# Substitutions in a minibinder for a dinitrogenase iron-molybdenum cofactor biosynthesis protein

The starting design is a helical minibinder of 85 residues that rests its first and fourth helices against the target, a dinitrogenase iron-molybdenum cofactor biosynthesis protein. Every structure and outcome here comes from computation, and none has been checked by experiment.

Target sequence: MKIAIPMDDKTMEGDVCISFGRAPYFLFYDIETKDVVFIENSAATSQGGAGIKAAQMVVDNQVDALLTPRCGENAAEVLNAANVKIYKTSSASVQDNIAAFEEGTLPLLDEIHAGFHGHGGK

Starting binder: LRRLDEMLEFGQSLSERPPSEVTAADKERVIADTATLPPAVARRLRRMAERGEIAEMLDAYRVFGLKVRIVARRAERRARGLPPQ

In silico complex, binder last:
């Protein structure tokens, strides 16, 4: 399983970037192999549609899940079409969020917004 | 897939320009490229262009193109017996 995380810095000691589309870096992390890859995000300097371009990059890297504090509607539409699950980060520490994801304690970002009253809210 | 890649490349190139630099010919090419997709998409893009909503039009164009490409790639991979992407 490979996850993507928008990053302020290209280090595992760094923080999750609050901006998905304009984050300076992305971390791609393989949960099974523990492989760590940082990529400079070319979408960060786009004139328009940075979220769309960043989502395309995530999809093209064959990511299964995105951990992010925010995600724009257009980017989410692209990611959802590719079956990339979007999880809401709980803190700034990238390592804390990876640990929470592996423990299953991060909520789905779309589930929080779309399913707050779920089937129980009929 | 090659036509979808061409659409996406063109849409991205237009998004790298200020909306005021997107020509009438560029707008018509965007709309024409979506004519092979659901007609409602082409009508929506034309409406946005008529209202001067160029950035929104380009965003919608790129999102639709990416979604179609994702579905097409998944269908192609299933036909080859490969895992979905």
């Amino acid at each position: 399983m490979k996850i993507a995380i928008p990053m302020d810095d290209k280090t595992m000691e760094g923080d999750v970037c609050i901006s998905f589309g304009r984050a300076p870096y992305f971390l791609f992390y393989d949960i099974e192999t523990k492989d760590v890859v940082f990529i400079e995000n070319s979408a960060a300097t786009s004139q328009g549609g940075a979220g769309i371009k960043a989502a395309q990059m995530v999809v093209d890297n064959q990511v299964d899940a995105l951990l992010t504090p925010r995600c724009g509607e257009n980017a989410a539409e692209v990611l959802n079409a590719a079956n990339v699950k979007i999880y809401k980060t709980s803190s700034a520490s990238v390592q804390d969020n990876i640990a929470a994801f592996e423990e299953g304690t991060l909520p789905l970002l779309d589930e929080i917004h779309a399913g707050f009253h779920g089937h129980g809210g009929k | 897939l090659r036509r979808l890649d061409e659409m996406l490349e063109f849409g991205q190139s237009l998004s790298e320009r200020p909306p005021s630099e997107v020509t009438a010919a560029d707008k018509e090419r965007v709309i024409a490229d979506t004519a092979t997709l659901p007609p409602a998409v082409a009508r929506r893009l034309r409406r946005m262009a008529e209202r001067g909503e160029i950035a929104e039009m380009l965003d919608a164009y790129r999102v639709f193109g990416l979604k179609v490409r994702i579905v097409a790639r998944r269908a192609e991979r299933r036909a080859r017996g490969l895992p979905p992407q």

Helix 4 supplies most of the interface. Its V63, L66 and I70 lie on a largely nonpolar patch that includes the target's I52, V59, V78, A81 and A82. Around that patch, binder K67 forms a salt bridge with target E77, and binder R69 and R73 both pair with target D60. From helix 1, S15 and E16 reach the target loop spanning S46 to G48, while Q12 and E16 meet target K53.

Each candidate is built on the baseline, the best design so far, and compared with it.

## V63Q + K67N

What happens when two helix 4 residues become amides?

Result: The modelled interaction gets much weaker, and no reliable pose emerges. In the baseline, V63 nestles among target I52, N74, E77 and V78, while K67 pairs with target E77. Glutamine brings a polar group to a greasy spot, and asparagine has no charge to offer. Either could be responsible.

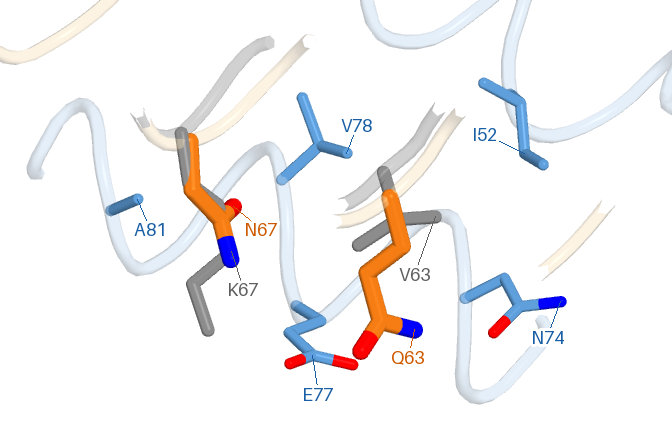
V63Q + K67N overlaid on the baseline pose near target I52, N74, E77, V78 and A81, with old side chains gray, new ones orange and target residues blue. Dashes in these pictures mark polar contacts in a single prediction; the description keeps to bonds found in a majority of the models.

## S15A + R62L

How does the binder take alanine in helix 1 and leucine in helix 4?

Result: The modelled interaction holds about steady. A15 keeps the hydrogen bond to target G48, which runs backbone to backbone and needs no serine hydroxyl. L62 still touches target I52 but cannot make arginine's hydrogen bond to G48. Binder Q12 also loses touch with target K53, and binder E16 with target S46, so these contacts seem dispensable here. The baseline stays.

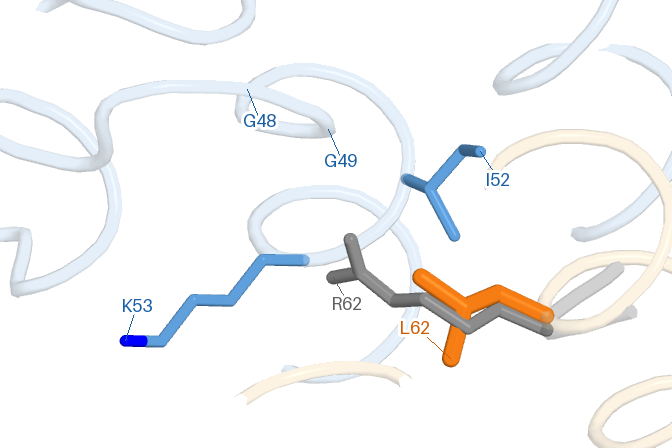
R62L beside target G48, G49, I52 and K53.

## D59T + R62Q

What do threonine and glutamine do one turn apart on helix 4?

Result: They weaken the modelled interaction. Both original residues lean on target I52, whereas T59 shifts to target N74 and Q62 finds no stable partner. Both hydrogen bonds to target G48 disappear, including the one from binder S15. Since the leucine candidate kept its hold on I52 and the S15 bond, those may matter more than arginine itself.

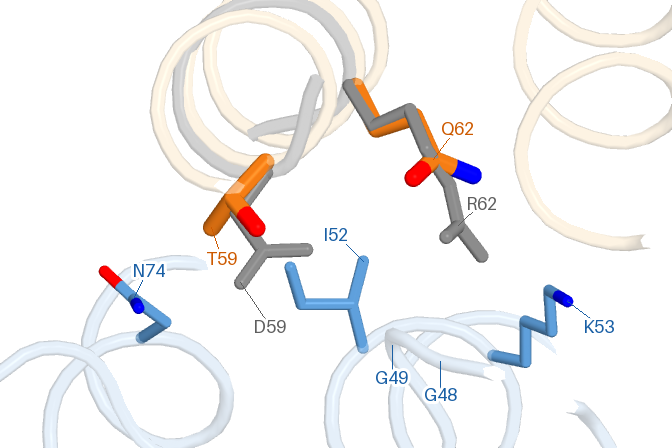
D59T + R62Q with target G48, I52 and N74.

## K67E + R74Q

What if two positive charges on helix 4 are replaced?

Result: The modelled interaction is far weaker, with no dependable pose. Glutamate at 67 would face target E77, probably turning attraction into repulsion. The second substitution also removes the arginine that donates a hydrogen bond to the backbone of target A81.

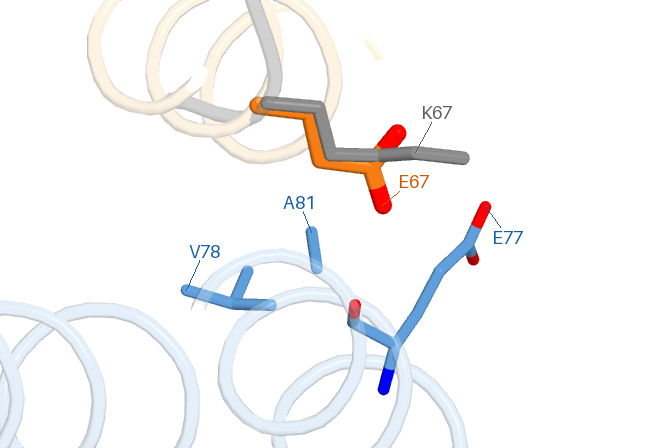
K67E overlaid on the baseline pose near target E77, V78 and A81.

## V63F + I70V

How does the binder fare with one nonpolar residue enlarged and another trimmed?

Result: The modelled interaction weakens sharply, leaving the pose uncertain. Phenylalanine may be too bulky for valine's place between target I52 and V78. Valine at 70 would reach less far than isoleucine toward target V59, A81 and A82. Keeping both positions hydrophobic is apparently not enough.

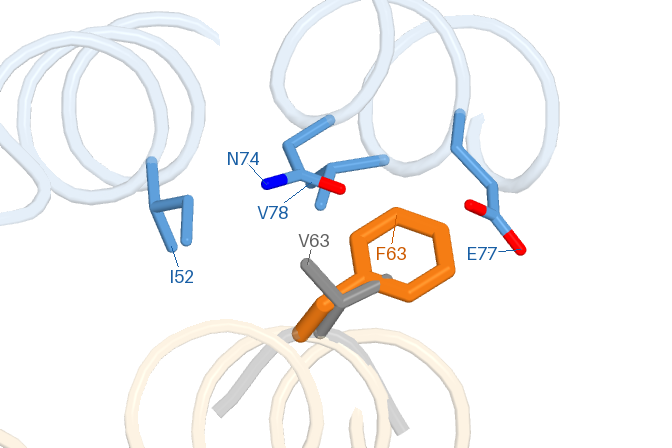
V63F overlaid on the baseline pose among target I52, N74, E77 and V78.

## R69K + I70P

What follows from lysine and proline side by side in helix 4?

Result: A much weaker modelled interaction, without a trustworthy pose. Lysine keeps the charge that R69 offers target D60. Proline is the likelier culprit, because it interrupts a helix's hydrogen bonding and here displaces the isoleucine covering target V59, A81 and A82.

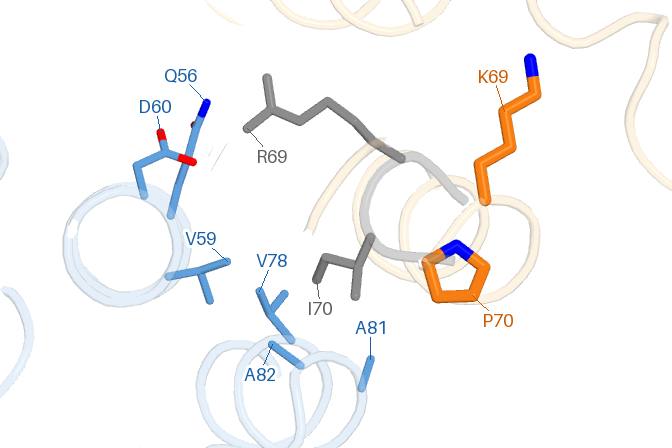
R69K + I70P overlaid on the baseline pose near target V59, D60, A81 and A82.

## E16Y + D59P + K67E + Q85M

What about substitutions spread over both contacting helices and the tail?

Result: The modelled interaction becomes far weaker, and the binder has no clear placement. Tyrosine cannot form E16's salt bridge with target K53, proline may distort helix 4 near target I52, and E67 again confronts target E77. The effect of replacing Q85, which touches target Q62, cannot be separated out.

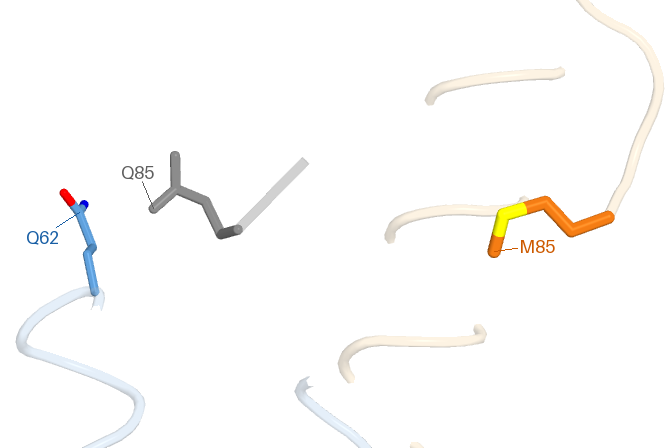
Q85M overlaid on the baseline pose beside target Q62.

## E16S + K67H

What happens when serine and histidine replace two charged residues?

Result: The modelled interaction loses a great deal of strength, and no firm pose remains. Serine is short and neutral, and histidine is mostly uncharged, so the salt bridges to target K53 and E77 are probably both forfeited.

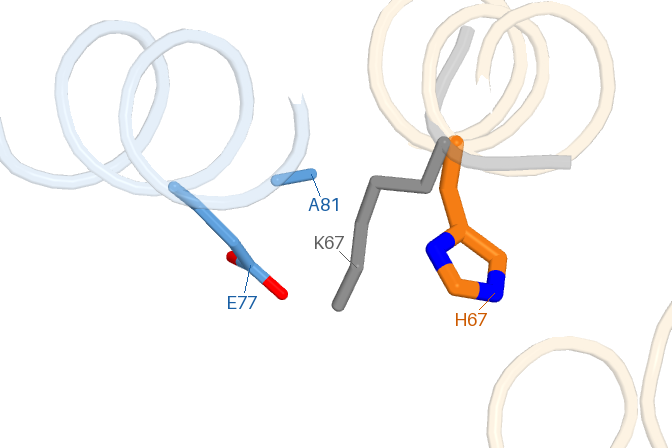
K67H overlaid on the baseline pose by target E77 and A81.

## V63I + L66E + R74K + Q85N

How do three conservative substitutions and a new acid combine?

Result: They leave the modelled interaction much weaker and the pose unresolved. L66 normally lies against target Q56 and V78, where burying a glutamate would likely be costly. The milder changes, facing target I52, A81 and Q62 respectively, cannot be judged in this company.

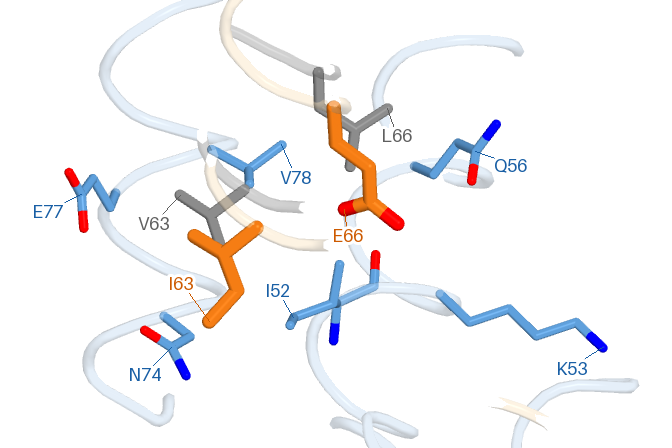
V63I + L66E overlaid on the baseline pose near target I52, Q56, E77 and V78.

## E16R + I70L + R73E + R74Q

What comes of a set that includes two charge reversals?

Result: The modelled interaction weakens greatly, with no convincing pose. The reversals would put like charges together: binder R16 near target K53, and binder E73 near target D60. Leucine also reshapes the contact with target V59, and the arginine bonded to target A81 is gone.

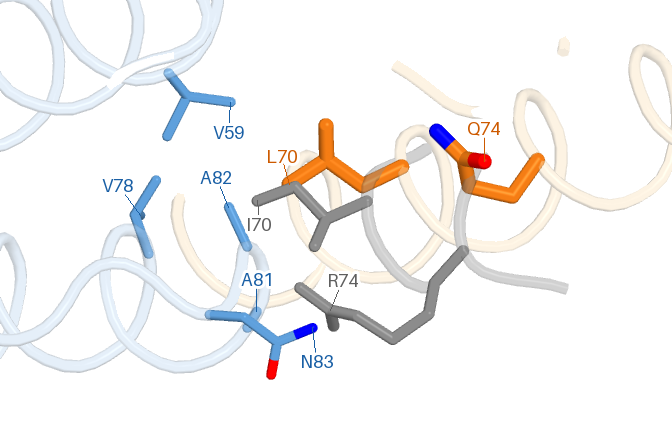
I70L + R74Q near target V59, A81, A82 and N83.

## Q12V + D59G

What do valine in helix 1 and glycine in helix 4 bring?

Result: The modelled interaction comes out far weaker, and its geometry is uncertain. Q12 touches target K53, and D59 touches target I52. Glycine has no side chain to fill that space, and both newcomers favor helices less than the originals, which may loosen the fold.

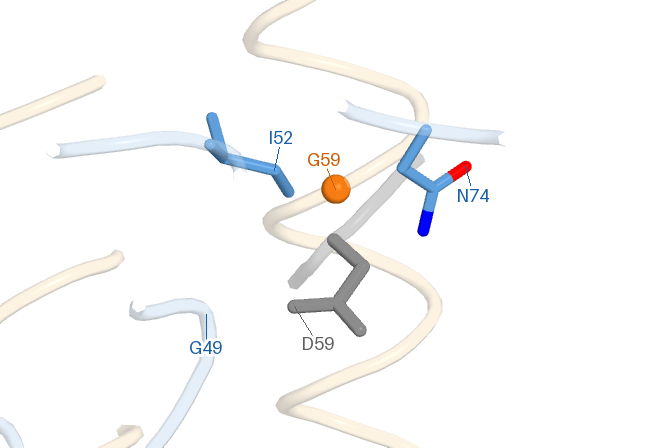
D59G overlaid on the baseline pose near target G49, I52 and N74.

## S15T + R62S + L66V + R69L

What if three helix 4 side chains shrink while serine becomes threonine?

Result: The modelled interaction gets weaker, and the pose is doubtful. S62 and V66 offer less surface to target I52 and V78, and L69 cannot form a salt bridge with target D60. Threonine could in principle keep the backbone bond to target G48.

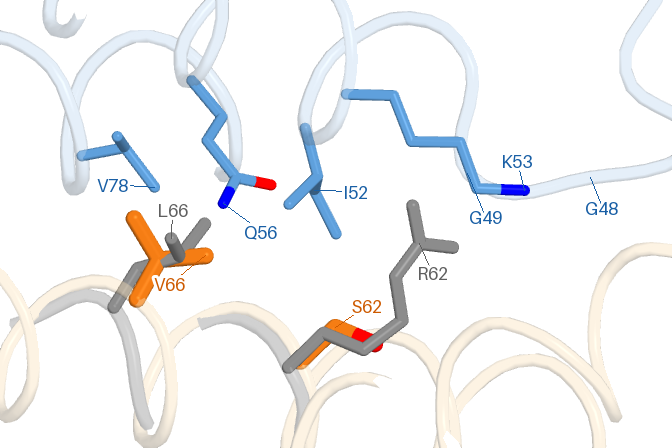
R62S + L66V with target G48, I52, Q56 and V78.

## Q12H + E16A + V63H + L66Q

How does the binder respond to two substitutions on each contacting helix?

Result: With a far weaker modelled interaction and no settled pose. H63 and Q66 put polar groups where valine and leucine cover target V78, a plausible cause. The helix 1 changes also replace both residues that meet target K53.

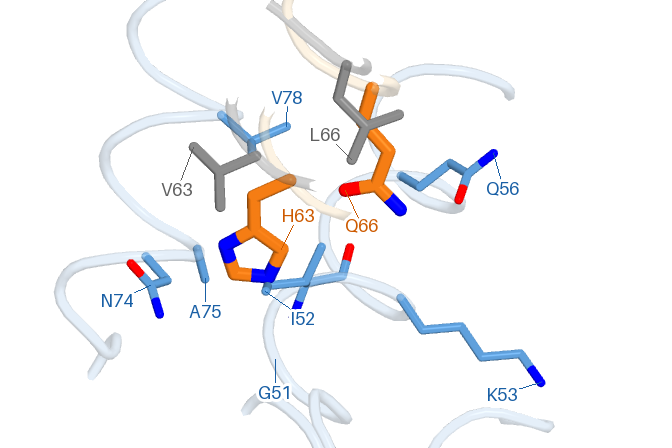
V63H + L66Q overlaid on the baseline pose near target I52, Q56, N74 and V78.

## A55R + V71A

What happens when helix 4 gains an arginine and trades a valine for alanine?

Result: The modelled interaction gets stronger. Neither original residue has a lasting target contact, and A71 makes none either, but the long R55 reaches target G48. That may help, although the pair is only tested together. Binder E16 loses its salt bridge with target K53, so that bridge seems optional. This candidate becomes the baseline.

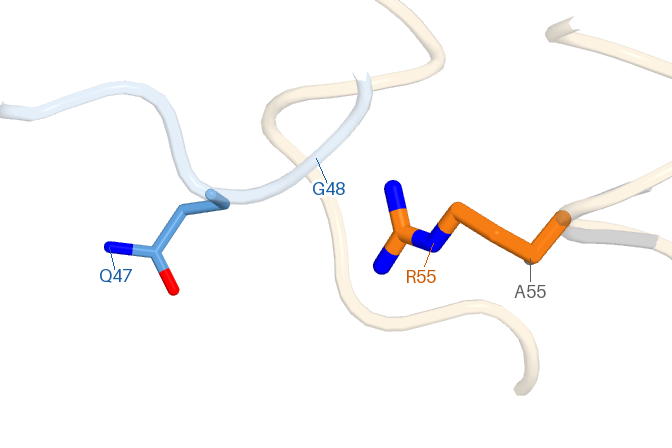
A55R near target Q47 and G48, with the earlier binder overlaid on the candidate's pose.

## Q12E + S13A + E16D + G65V

What do three substitutions in helix 1 and one in helix 4 do?

Result: Together they strengthen the modelled interaction. E12 keeps glutamine's contact with target K53 and adds a salt bridge. The shorter D16 lets go of target S46 but rests against Q47, keeping a hydrogen bond that E16 makes to that residue's backbone in the baseline. A13 and V65 do not touch the target, though they might steady their helices. No single substitution can claim the gain, and all four carry forward.

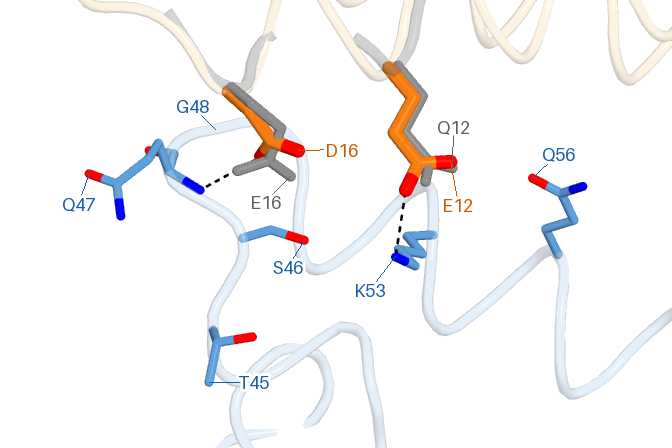
Q12E + E16D with target S46, Q47 and K53.

## T23S + D26E

What is the effect of conservative changes in helix 2 and the loop before it?

Result: The modelled interaction is essentially unchanged. Neither position engages the target before or after, and each keeps its chemical character. The baseline is retained.

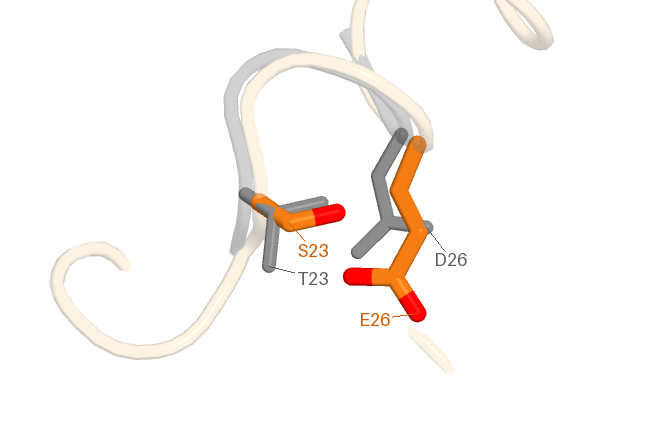
T23S + D26E, with no target residue close enough to draw.

## D5N + P38D

What if helix 1 loses an aspartate and a loop gains one?

Result: The modelled interaction becomes much stronger. Contacts do not explain this, as neither position touches the target in either design. An effect on the binder's own fold is one possibility. Both substitutions join the baseline.

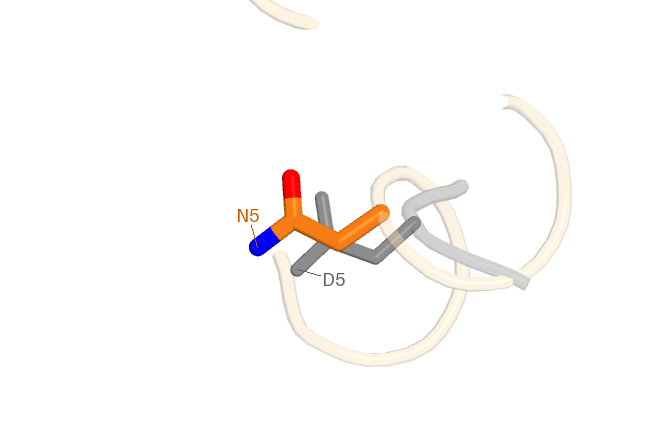
D5N, with no target residue close enough to draw.

## S15Q + D59I

How do glutamine in helix 1 and isoleucine in helix 4 fare?

Result: The modelled interaction weakens. I59 keeps the contact with target I52 and adds one with N74. Q15 still touches target G48, but the backbone hydrogen bond is lost. Alanine preserved that bond, suggesting that a larger side chain holds the chains apart, though I59 may share the blame.

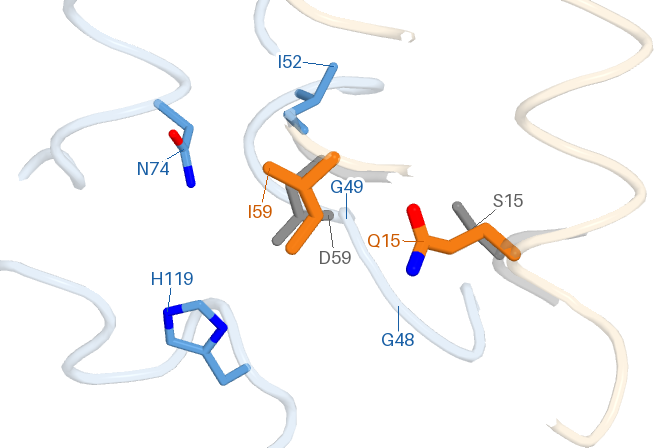
S15Q + D59I near target G48, I52 and N74.

## D59R + V63A

What happens when one helix 4 residue grows and another a turn away shrinks?

Result: The modelled interaction is much weaker, and no credible pose is found. Alanine probably leaves a gap where V63 meets target I52, N74, E77 and V78, while arginine brings bulk and the opposite charge next to target I52. The baseline stands.

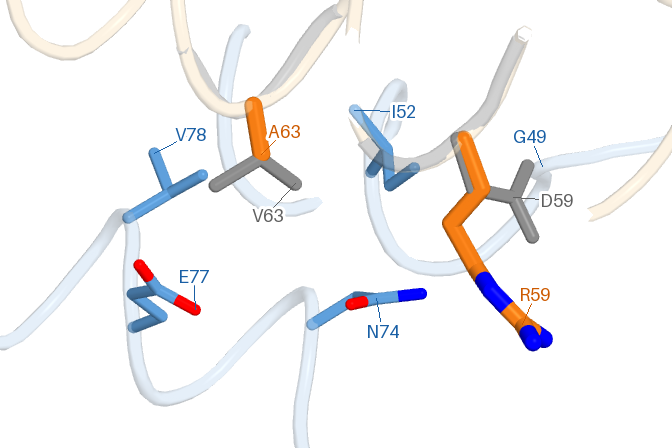
D59R + V63A overlaid on the baseline pose near target I52, N74, E77 and V78.

## The final design

The best design carries D5N + Q12E + S13A + E16D + P38D + A55R + G65V + V71A. Its modelled interaction is far stronger than the starting design's, and its interface is predicted with confidence.

Final binder: LRRLNEMLEFGEALSDRPPSEVTAADKERVIADTATLDPAVARRLRRMAERGEIREMLDAYRVFVLKVRIAARRAERRARGLPPQ

The original helix 4 contacts all survive. Binder R55 and Q85 no longer make steady contacts, so the touch of R55 on target G48 is not a lasting feature.

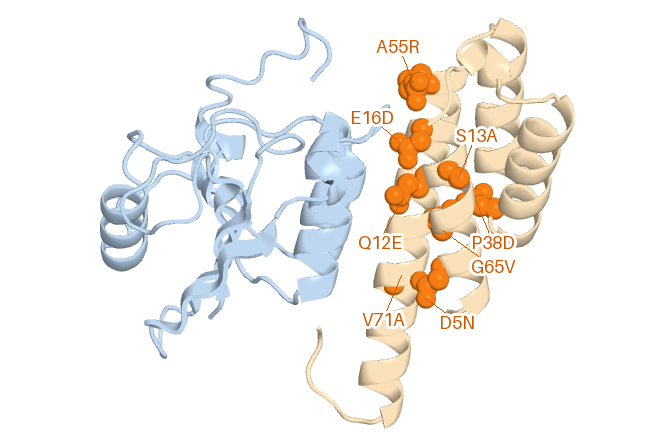
The final complex, with the target pale blue, the binder pale orange and side chains that differ from the start as orange spheres.

## What this target wants from a binder

The predictions favor a closely fitted aliphatic core, with binder V63, L66 and I70 covering target I52, V59, V78, A81 and A82. Around it they favor positive side chains: K67 for target E77, R69 and R73 for target D60, and R74 for the backbone of target A81. Binder D59 and R62 flank target I52, and leucine appears tolerable at 62.

On helix 1, they favor an acid at 12 facing target K53, a small residue at 15 that lets the backbone bond to target G48, and an acid at 16 for the backbone of target Q47.

They disfavor polar or resized residues in the core, acids facing target E77 or D60, and proline or glycine at the contacting positions of helix 4. Because every candidate combines substitutions, these preferences are inferences. Positions outside the interface also deserve attention, since the largest predicted gain comes from two residues that never touch the target.